# An antibody Fv against hydroxyisourate hydrolase

The starting design is an antibody Fv that sits with all six CDR loops against strands and loops of its target, hydroxyisourate hydrolase from Dothideomycetes. Every structure and binding effect here is computed, not measured.

Target: MPQSSPTARLKTLTSHLAATPSAAHALVMPATRPPITCHILDTLSGLPARNIPVTVELLSPTREGKIVFEAVTNDDGRIPAWTAVSSDGNGNVLDMQALFETFEQGADMKWVARFDVLRYFADRNIKPFFPEVEIRFLTSGFGSDANGEERGHWHVPLLLGPYSYTTYRGS

Starting design: VH: QITLKESGPTLVKPTQTLTLTCTFSGFSLSTDGGIDSWIRQPPGKALEWLASILPNDVKFYNPSLKSRLTVTKDTSKNQVVLTMTNMDPVDTATYYCARLDDYAIAYWGQGTLVTVSS VL: DIQMTQSPSSLSTSVGDRVTITCRASQDISNYLAWYQQKPGKAPKLLIYDATSLQSGVASRFSGSGSGTDFTFTISSLQPEDVATYFCQQQSPQLMTFGQGTKLEIK

The predicted pose of the binder on its target:
């Protein structure tokens, strides 16, 4: 078995972190956020786009099995945490932060985010032009900044309308 | 370190057109997206939003002032520009440019006082 | 059009006191509400965003709560440097609406 397997190393790291008890409620509201975050603004209402299913899939480097994370936007239109999707039904054994830590420093990773917007507009009696929005992006330079701030985080904002959308590199 | 600085005339006569420029430092408009806004504050009064410009050049204007406002971006100069026509003494205010971070105004310019009088 | 009504318009209190300022939106704005501090002659400074989230570098004595239409800003123990005007704001970039402000003074 390859010792550099991301799944094996992530399970070991996750098991170590899970064995560390929380001393206080500080970990209920963690200071750390996932490496990839999204925030969806509905440009018709000017308000958060709630309850939109979102997936992010690692496209490269290639790993054994698909690496997909899923979530649903909360009342803020945000995704505070991701759930890993197992290709064999094993459940949530992989943490996105732990996955990033298996890559070499400075590695380029290619992702696709998919926003399932059809139901969101259907619930509002709008037939959208886009049934889904796909955004391909790079997370490059993980751990590359000597100062460490934001070098482990990438924000993908979505300005969502039924007939147009915009994304950009967020902060 | 991102900084914003407003520049333009400090005294404008009634009916004239005001042009204000916001110059960005610490990042490039040509490579870094974001939402930029103009906001004013009459002396001793509340802040009033004027305009926003989105990364794709979509613009939003305060509906009560929309006919008088134009916001544009000049990426070659790293600037966002506000034009407001038909100035009146009630438009005397400190004018701020601002950049949103995650849909909240995280960066404000220092502001520039524009006085409208004869 | 969304209107933000802030209360009180002014407040005078003592160092160490708990300060509470309220903001009411004329319609449901979810949690898209920010709180700003503005000292005389200065630009506003973001303190709280998304109703409850503390901006980086802001002291932990500042907090926000609420959602929908009713929002509260709290200073747990007033310090001399907290003398300022405080504003709430509906965060949409296409319809930013500010409260009229609360002037906070120390007795």
């Amino acid at each position: 078995m390859p010792q550099s397997s991301p799944t094996a190393r992530l399970k070991t790291l996750t098991s170590h972190l899970a064995a560390t008890p929380s001393a206080a409620h500080a970990l209920v509201m963690p200071a750390t956020r996932p490496p990839i975050t999204c925030h969806i603004l509905d440009t018709l209402s000017g308000l958060p786009a709630r309850n939109i299913p979102v997936t992010v899939e690692l496209l490269s480097p290639t790993r054994e099995g698909k690496i997909v994370f899923e979530a649903v936007t909360n009342d803020d239109g945000r995704i505070p945490a991701w759930t890993a999707v197992s290709s064999d039904g094993n459940g949530n054994v992989l943490d996105m932060q732990a996955l990033f830590e298996t890559f070499e420093q400075g590695a380029d990773m290619k992702w696709v985010a998919r926003f399932d917007v059809l139901r969101y507009f259907a619930d509002r009696n709008i037939k959208p032009f886009f049934p889904e929005v796909e955004i391909r992006f790079l997370t490059s330079g993980f751990g590359s900044d000597a100062n460490g701030e934001e070098r482990g985080h990438w924000h993908v904002p979505l300005l969502l309308g039924p007939y147009s959308y915009t994304t950009y590199r967020g902060s | 370190q991102i900084t914003l600085k407003e520049s333009g005339p400090t005294l404008v006569k009634p009916t004239q057109t005001l042009t204000l420029t916001c110059t960005f430092s610490g990042f490039s408009l040509s490579t870094d997206g974001g939402i930029d806004s103009w906001i004013r504050q009459p002396p001793g009064k509340a802040l009033e939003w004027l305009a926003s410009i989105l990364p794709n050049d979509v613009k939003f204007y305060n509906p009560s002032l929309k006919s008088r406002l134009t916001v544009t971006k000049d990426t070659s100069k790293n600037q966002v520009v506000l034009t407001m026509t038909n100035m009146d003494p009630v438009d005397t205010a400190t004018y701020y440019c601002a950049r949103l971070d995650d849909y909240a105004i995280a960066y404000w310019g220092q502001g520039t006082l524009v006085t409208v009088s004869s | 059009d969304i209107q933000m009504t802030q209360s009180p318009s002014s407040l005078s209190t003592s160092v160490g006191d708990r300060v509470t300022i309220t903001c009411r939106a004329s319609q449901d704005i979810s949690n898209y509400l920010a709180w700003y501090q503005q000292k005389p002659g200065k630009a506003p400074k973001l303190l709280i965003y998304d109703a409850t989230s503390l901006q980086s570098g802001v002291a932990s004595r500042f907090s926000g709560s609420g959602s929908g239409t009713d929002f509260t800003f709290t200073i747990s123990s007033l310090q001399p440097e907290d003398v300022a005007t405080y504003f709430c704001q509906q965060q949409s970039p296409q319809l930013m609406t500010f409260g009229q402000g609360t002037k906070l003074e120390i007795k």

Numbering is sequential along each chain. In CDR-H3, heavy-chain Y103 rests on target H39, L41 and L159, while heavy-chain D102 engages target H39, H155 and R78. The other heavy-chain loops reach target T166, Y168 and R169. The light-chain loops cover the target from L41 to R50 and around D76.

Each variant is compared with the reference, the best design so far, which is initially the starting design.

## Contacts across both chains

Problem: What does heavy-chain G33E + light-chain Y49D, in CDR-H1 and the framework respectively, do?

Solution: Computed binding goes down. Heavy-chain G33 only grazes target Y168 and R169, and light-chain Y49 grazes target R78. Although both new acids could lie near arginines, the variant has no reliable pose, and the cause is unclear.

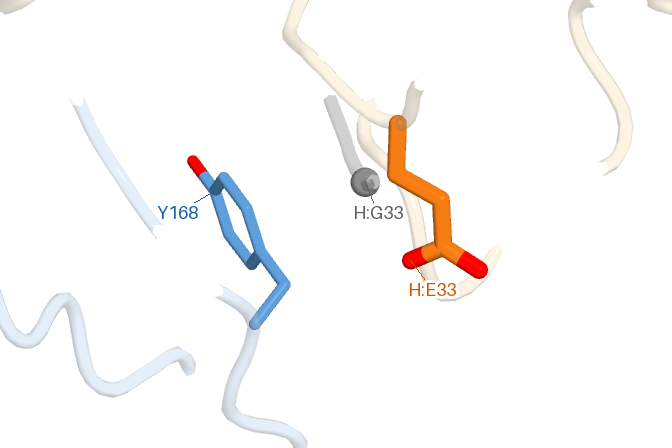
Heavy-chain G33E near target Y168, with the old residue gray, the new one orange and the target's residues blue. Throughout, dashed lines are the polar contacts of just the one model drawn; the description keeps to bonds found in a majority of the models.

Problem: How does light-chain I29F + S92L, spanning CDR-L1 and CDR-L3, fare?

Solution: It is disfavored by the calculation. Light-chain I29 brushes target L47, while light-chain S92 lies against target G46 and hydrogen-bonds to its backbone. Both mutations add bulk, and leucine lacks the hydroxyl, but no dependable pose emerges to show which matters.

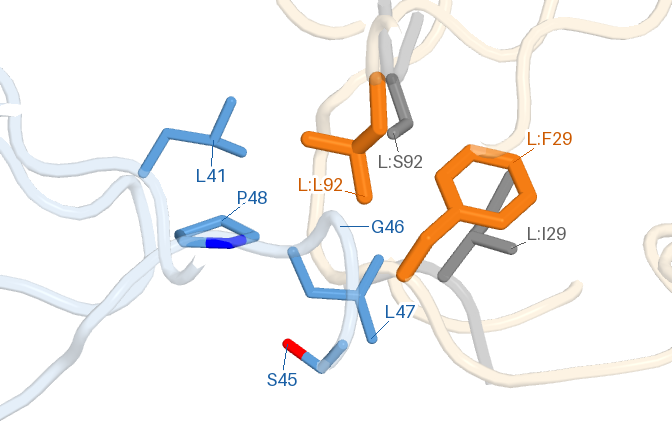
Light-chain I29F + S92L laid onto the reference pose, near target L41 and S45 to P48.

Problem: What about light-chain S92L alone?

Solution: This is expected to be a weaker binder, again with uncertain placement. Leucine here is enough to cause a loss, probably because the target backbone at G46 suits a small hydrogen-bonding partner.

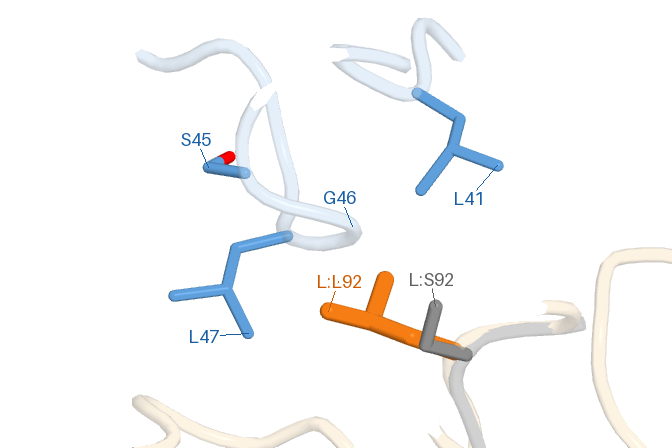
Light-chain S92L laid onto the reference pose, near target L41, S45, G46 and L47.

Problem: What follows from heavy-chain G34K + D102S, in CDR-H1 and CDR-H3?

Solution: The pair is computed to be unfavorable and cannot be placed with confidence. Heavy-chain G34 hardly reaches target Y168, whereas heavy-chain D102 hydrogen-bonds to target H39 and H155 and forms a salt bridge with R78. Losing that carboxylate is a plausible cost, though the lysine may contribute.

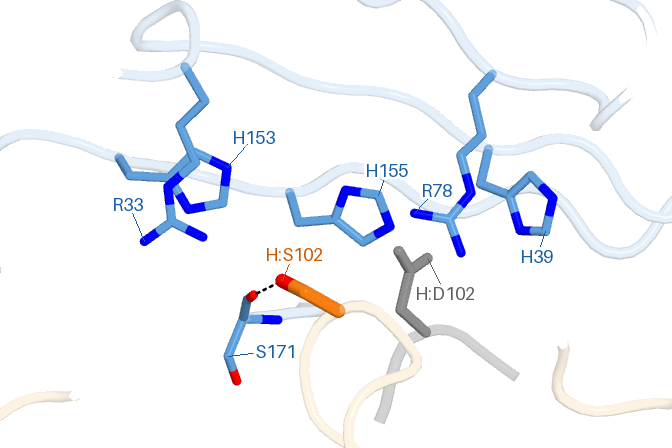
Heavy-chain D102S among target H39, R78, H155 and their neighbors.

Problem: How does light-chain S30D, adding an acid to CDR-L1, compare?

Solution: It is predicted to be damaging, so the starting design remains the reference. The serine touches target P48 and hydrogen-bonds to target R50 and the D75 backbone. Aspartate might be repelled by target D75 and D76, but its pose is too uncertain to tell.

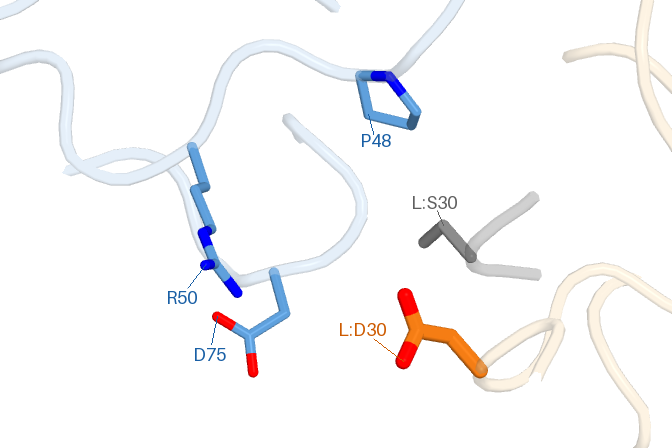
Light-chain S30D beside target P48, R50 and D75.

## The strand surface and its flanking loops

Problem: What happens when heavy-chain Y103W enlarges the aromatic side chain in CDR-H3?

Solution: Computed binding goes up, and this variant becomes the reference. Tryptophan gives up tyrosine's hydrogen bond to the target H39 backbone but keeps the packing against H39, L41 and L159, adds I40 and hydrogen-bonds to Y168. The broader ring probably covers this largely nonpolar surface better. Other contacts adjust too: heavy-chain I35 now meets target Y168, while light-chain S30 loses its bond to target R50.

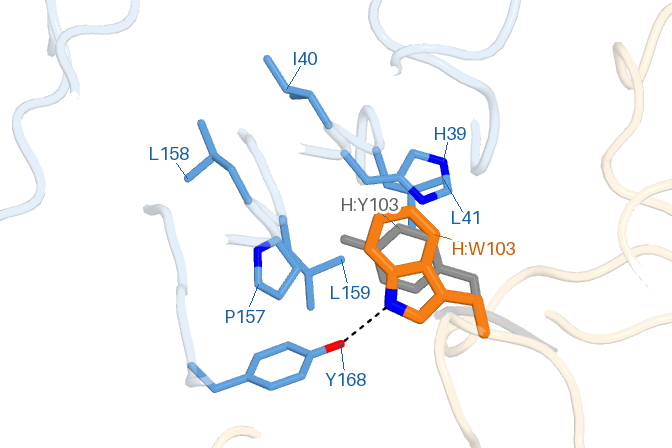
Heavy-chain Y103W with target H39, I40, L41, L159 and Y168.

Problem: What is the effect of heavy-chain P55W + N56A in CDR-H2?

Solution: The pair is predicted to be tolerated, without a gain, and the reference stands. Proline rests on target Y168, and asparagine at this stage only skims target T166. Neither replacement holds a steady contact, suggesting that these contacts are dispensable in this setting.

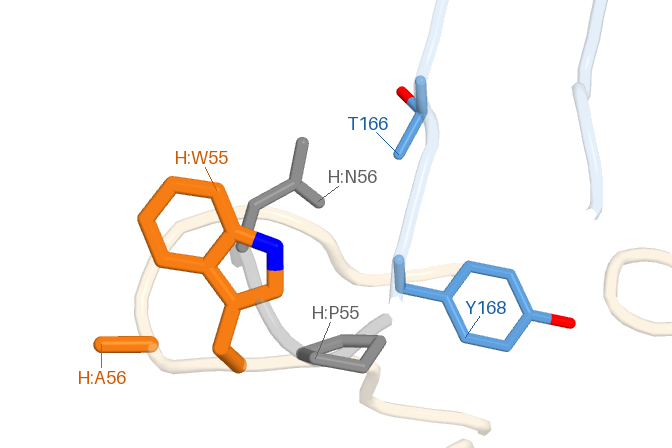
Heavy-chain P55W + N56A near target T166 and Y168.

Problem: How does heavy-chain V58T + light-chain D28I, in CDR-H2 and CDR-L1, fare?

Solution: The calculation disfavors it and gives no trustworthy pose. Heavy-chain V58 scarcely meets target T166, but light-chain D28 forms a salt bridge with target R50 that isoleucine cannot make. That loss is the likelier cause, although neither mutation is tested alone.

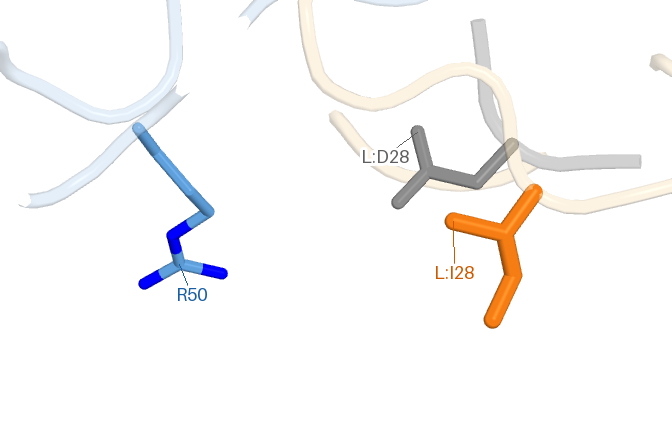
Light-chain D28I beside target R50.

Problem: What does heavy-chain G33P + light-chain S30A, in the first CDR of each chain, do?

Solution: It is favored by the calculation, and both mutations join the reference. Where glycine only grazes target R169, proline packs against Y168 and R169, and may also stiffen its loop. Alanine keeps serine's contact with target P48 but gives up hydrogen bonds to D76 and the D75 backbone. Either mutation, or both, could supply the gain.

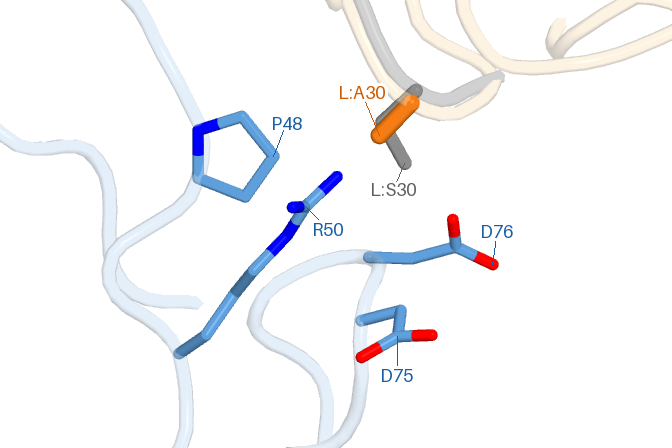
Light-chain S30A among target P48, R50, D75 and D76.

Problem: What if light-chain D28E lengthens the acid in CDR-L1?

Solution: Computed binding stays about level, and the reference keeps aspartate. Both acids form the salt bridge with target R50, so charge appears to matter more than length.

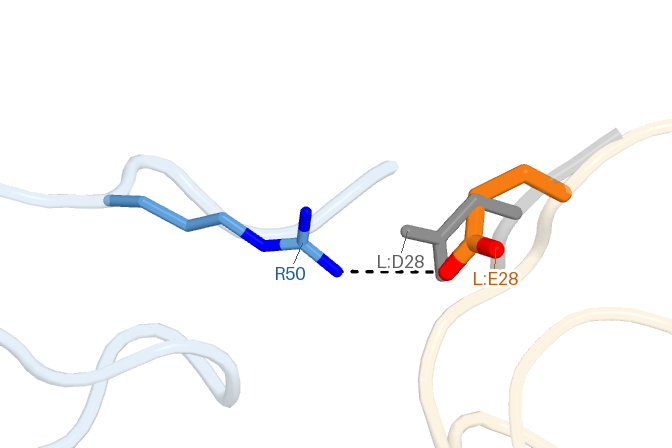
Light-chain D28E beside target R50.

Problem: How does heavy-chain P55I in CDR-H2 compare?

Solution: It is computed to be unfavorable. Isoleucine loses proline's contact with target Y168, heavy-chain L54 trades target L159 for Y168, and heavy-chain N56 loses its hydrogen bond and packing with target T166. Since replacing this proline is tolerated in the earlier pair, the cost may come from disturbing its neighbors in the present reference.

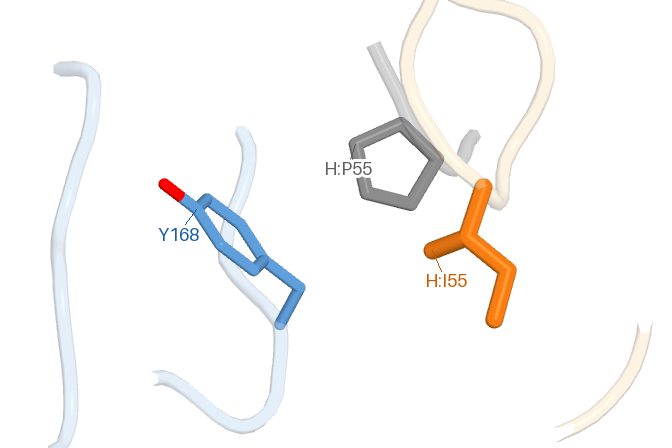
Heavy-chain P55I near target Y168.

## CDR-L1 and the target's D76 loop

Problem: What does light-chain N31L do?

Solution: Computed binding drops sharply. Asparagine lies against target D76 and hydrogen-bonds to it through both backbone and side chain. Leucine yields no reliable pose, plausibly because it puts a nonpolar group beside a carboxylate that needs polar partners or water.

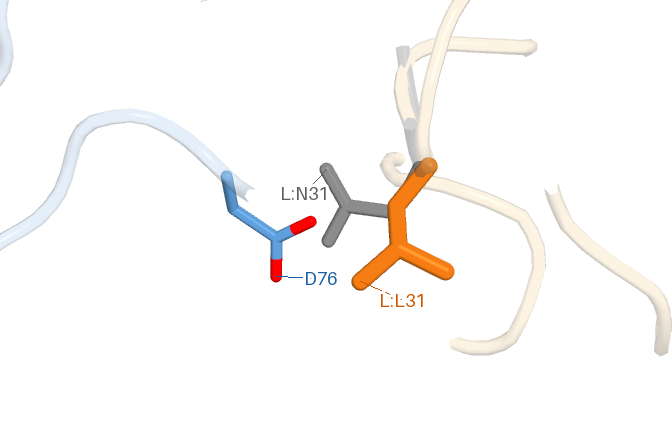
Light-chain N31L laid onto the reference pose, beside target D76.

Problem: And light-chain N31V, with a shorter side chain?

Solution: This is expected to be a far weaker binder, and its placement is also unresolved. Valine cannot replace the side-chain hydrogen bond to target D76, and its branching near the backbone may disturb the other one.

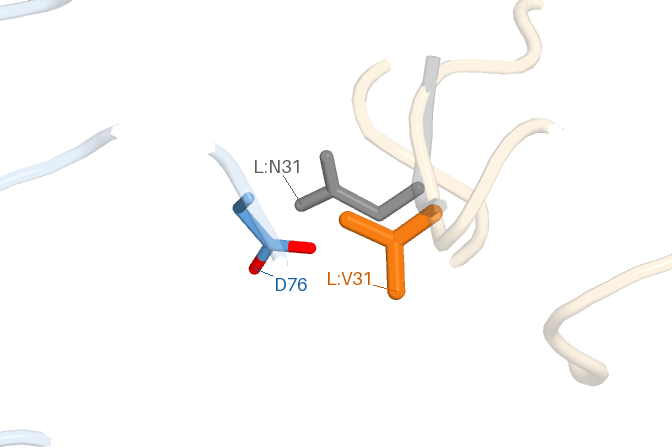
Light-chain N31V laid onto the reference pose, beside target D76.

Problem: What follows from light-chain N31S + Y32L?

Solution: The pair is predicted to be advantageous and becomes the reference. Serine keeps only the hydrogen bond from its backbone to target D76. Tyrosine hydrogen-bonds to target H39 and the D76 backbone and lies against H39, L41, L47 and P48, whereas leucine touches just P48 and D76. The pose shifts, bringing light-chain A30 against target D75 and shedding some heavy-chain contacts with target T166, Y168 and R169. Smaller side chains may let the loop settle better, but the contacts alone do not explain the gain, and neither mutation can take sole credit.

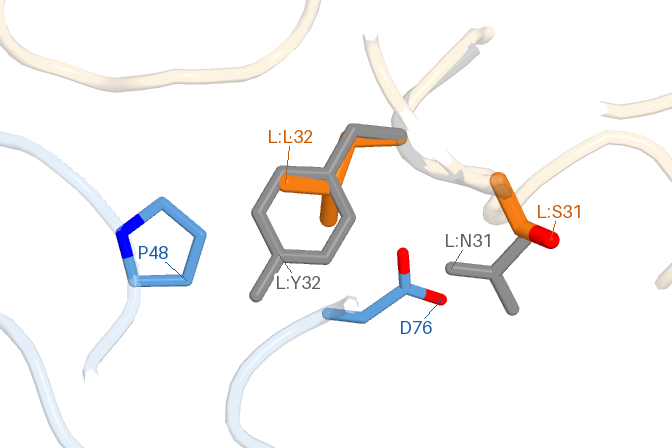
Light-chain N31S + Y32L near target P48 and D76, with the old binder laid onto the new pose.

## CDR-H3 and its surroundings

Problem: How does heavy-chain W103R + light-chain S31T fare?

Solution: It is strongly disfavored by the calculation, with no dependable pose. Tryptophan now covers target H39, I40, L41 and P48, and serine's backbone bonds to target D76. Arginine probably brings an ill-suited charge to a mostly nonpolar patch, though threonine's valine-like branching could also hurt.

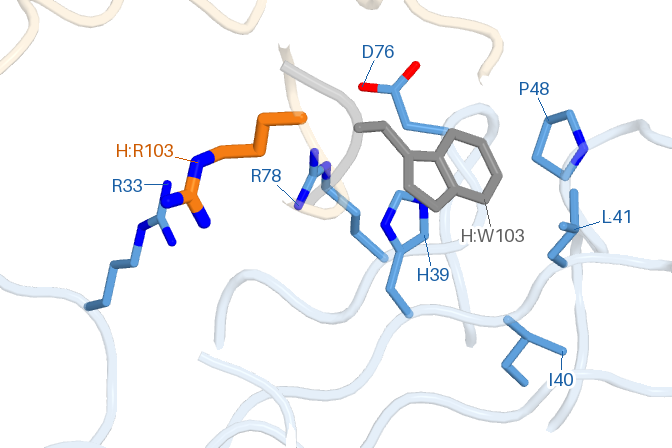
Heavy-chain W103R laid onto the reference pose, among target H39, I40, L41, P48 and their neighbors.

Problem: What is the effect of heavy-chain A106V, near the end of CDR-H3?

Solution: It is computed to be favorable and enters the reference. Neither alanine nor valine steadily touches the target, so contacts do not explain the result. Valine might support the loop's shape from within.

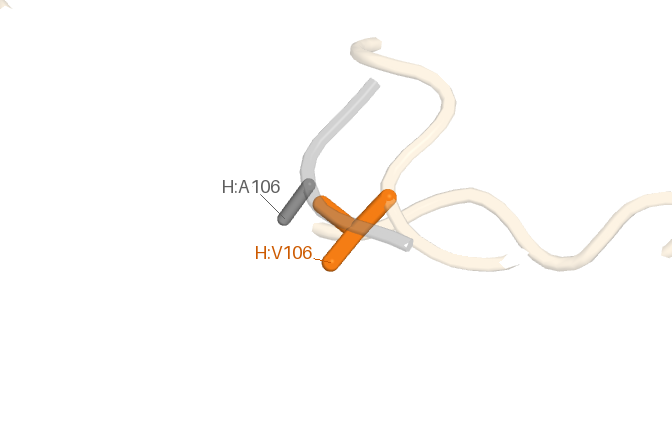
Heavy-chain A106V, with no target residue close enough to draw.

Problem: What does heavy-chain D102S do on its own?

Solution: It is predicted to be severely damaging and is not kept. Aspartate's hydrogen bonds to target H39 and H155, packing against H155 and salt bridge with R78 give way to a bond from serine's backbone to R78. A short, neutral side chain apparently cannot hold this polar cluster as a carboxylate does.

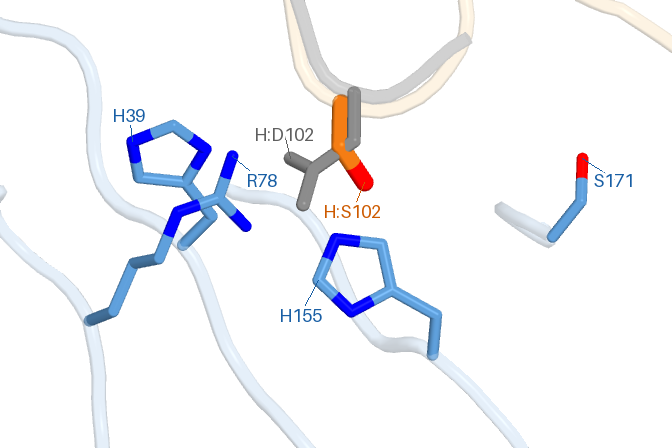
Heavy-chain D102S among target H39, R78, H155 and S171.

## The whole interface

The best design carries heavy-chain G33P + Y103W + A106V and light-chain S30A + N31S + Y32L. It is expected to be a far stronger binder than the start, and its interface is predicted with confidence.

Final design: VH: QITLKESGPTLVKPTQTLTLTCTFSGFSLSTDPGIDSWIRQPPGKALEWLASILPNDVKFYNPSLKSRLTVTKDTSKNQVVLTMTNMDPVDTATYYCARLDDWAIVYWGQGTLVTVSS VL: DIQMTQSPSSLSTSVGDRVTITCRASQDIASLLAWYQQKPGKAPKLLIYDATSLQSGVASRFSGSGSGTDFTFTISSLQPEDVATYFCQQQSPQLMTFGQGTKLEIK

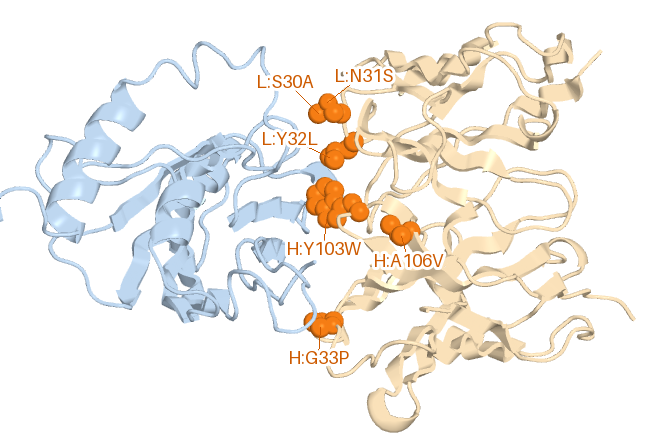
The final complex, with the target pale blue, the binder pale orange and side chains that differ from the start as orange spheres.

The predictions favor an interface built on two adjacent heavy-chain residues: an aspartate at 102 for target H39, H155 and R78, and a broad aromatic at 103 for target H39, I40 and L41. Valine at heavy-chain 106 helps without a steady contact.

Around them, the predictions favor an acid at light-chain 28 facing target R50 and a small hydrogen-bonding residue at light-chain 92 against target G46. Heavy-chain P33 with light-chain A30, and light-chain S31 with L32, are supported as pairs. Heavy-chain P55 is preferred over isoleucine beside target Y168.

They argue against removing the charge at heavy-chain 102, adding an acid at light-chain 30, or placing branched nonpolar side chains at light-chain 31 or 92. Arginine at heavy-chain 103 is probably best avoided too.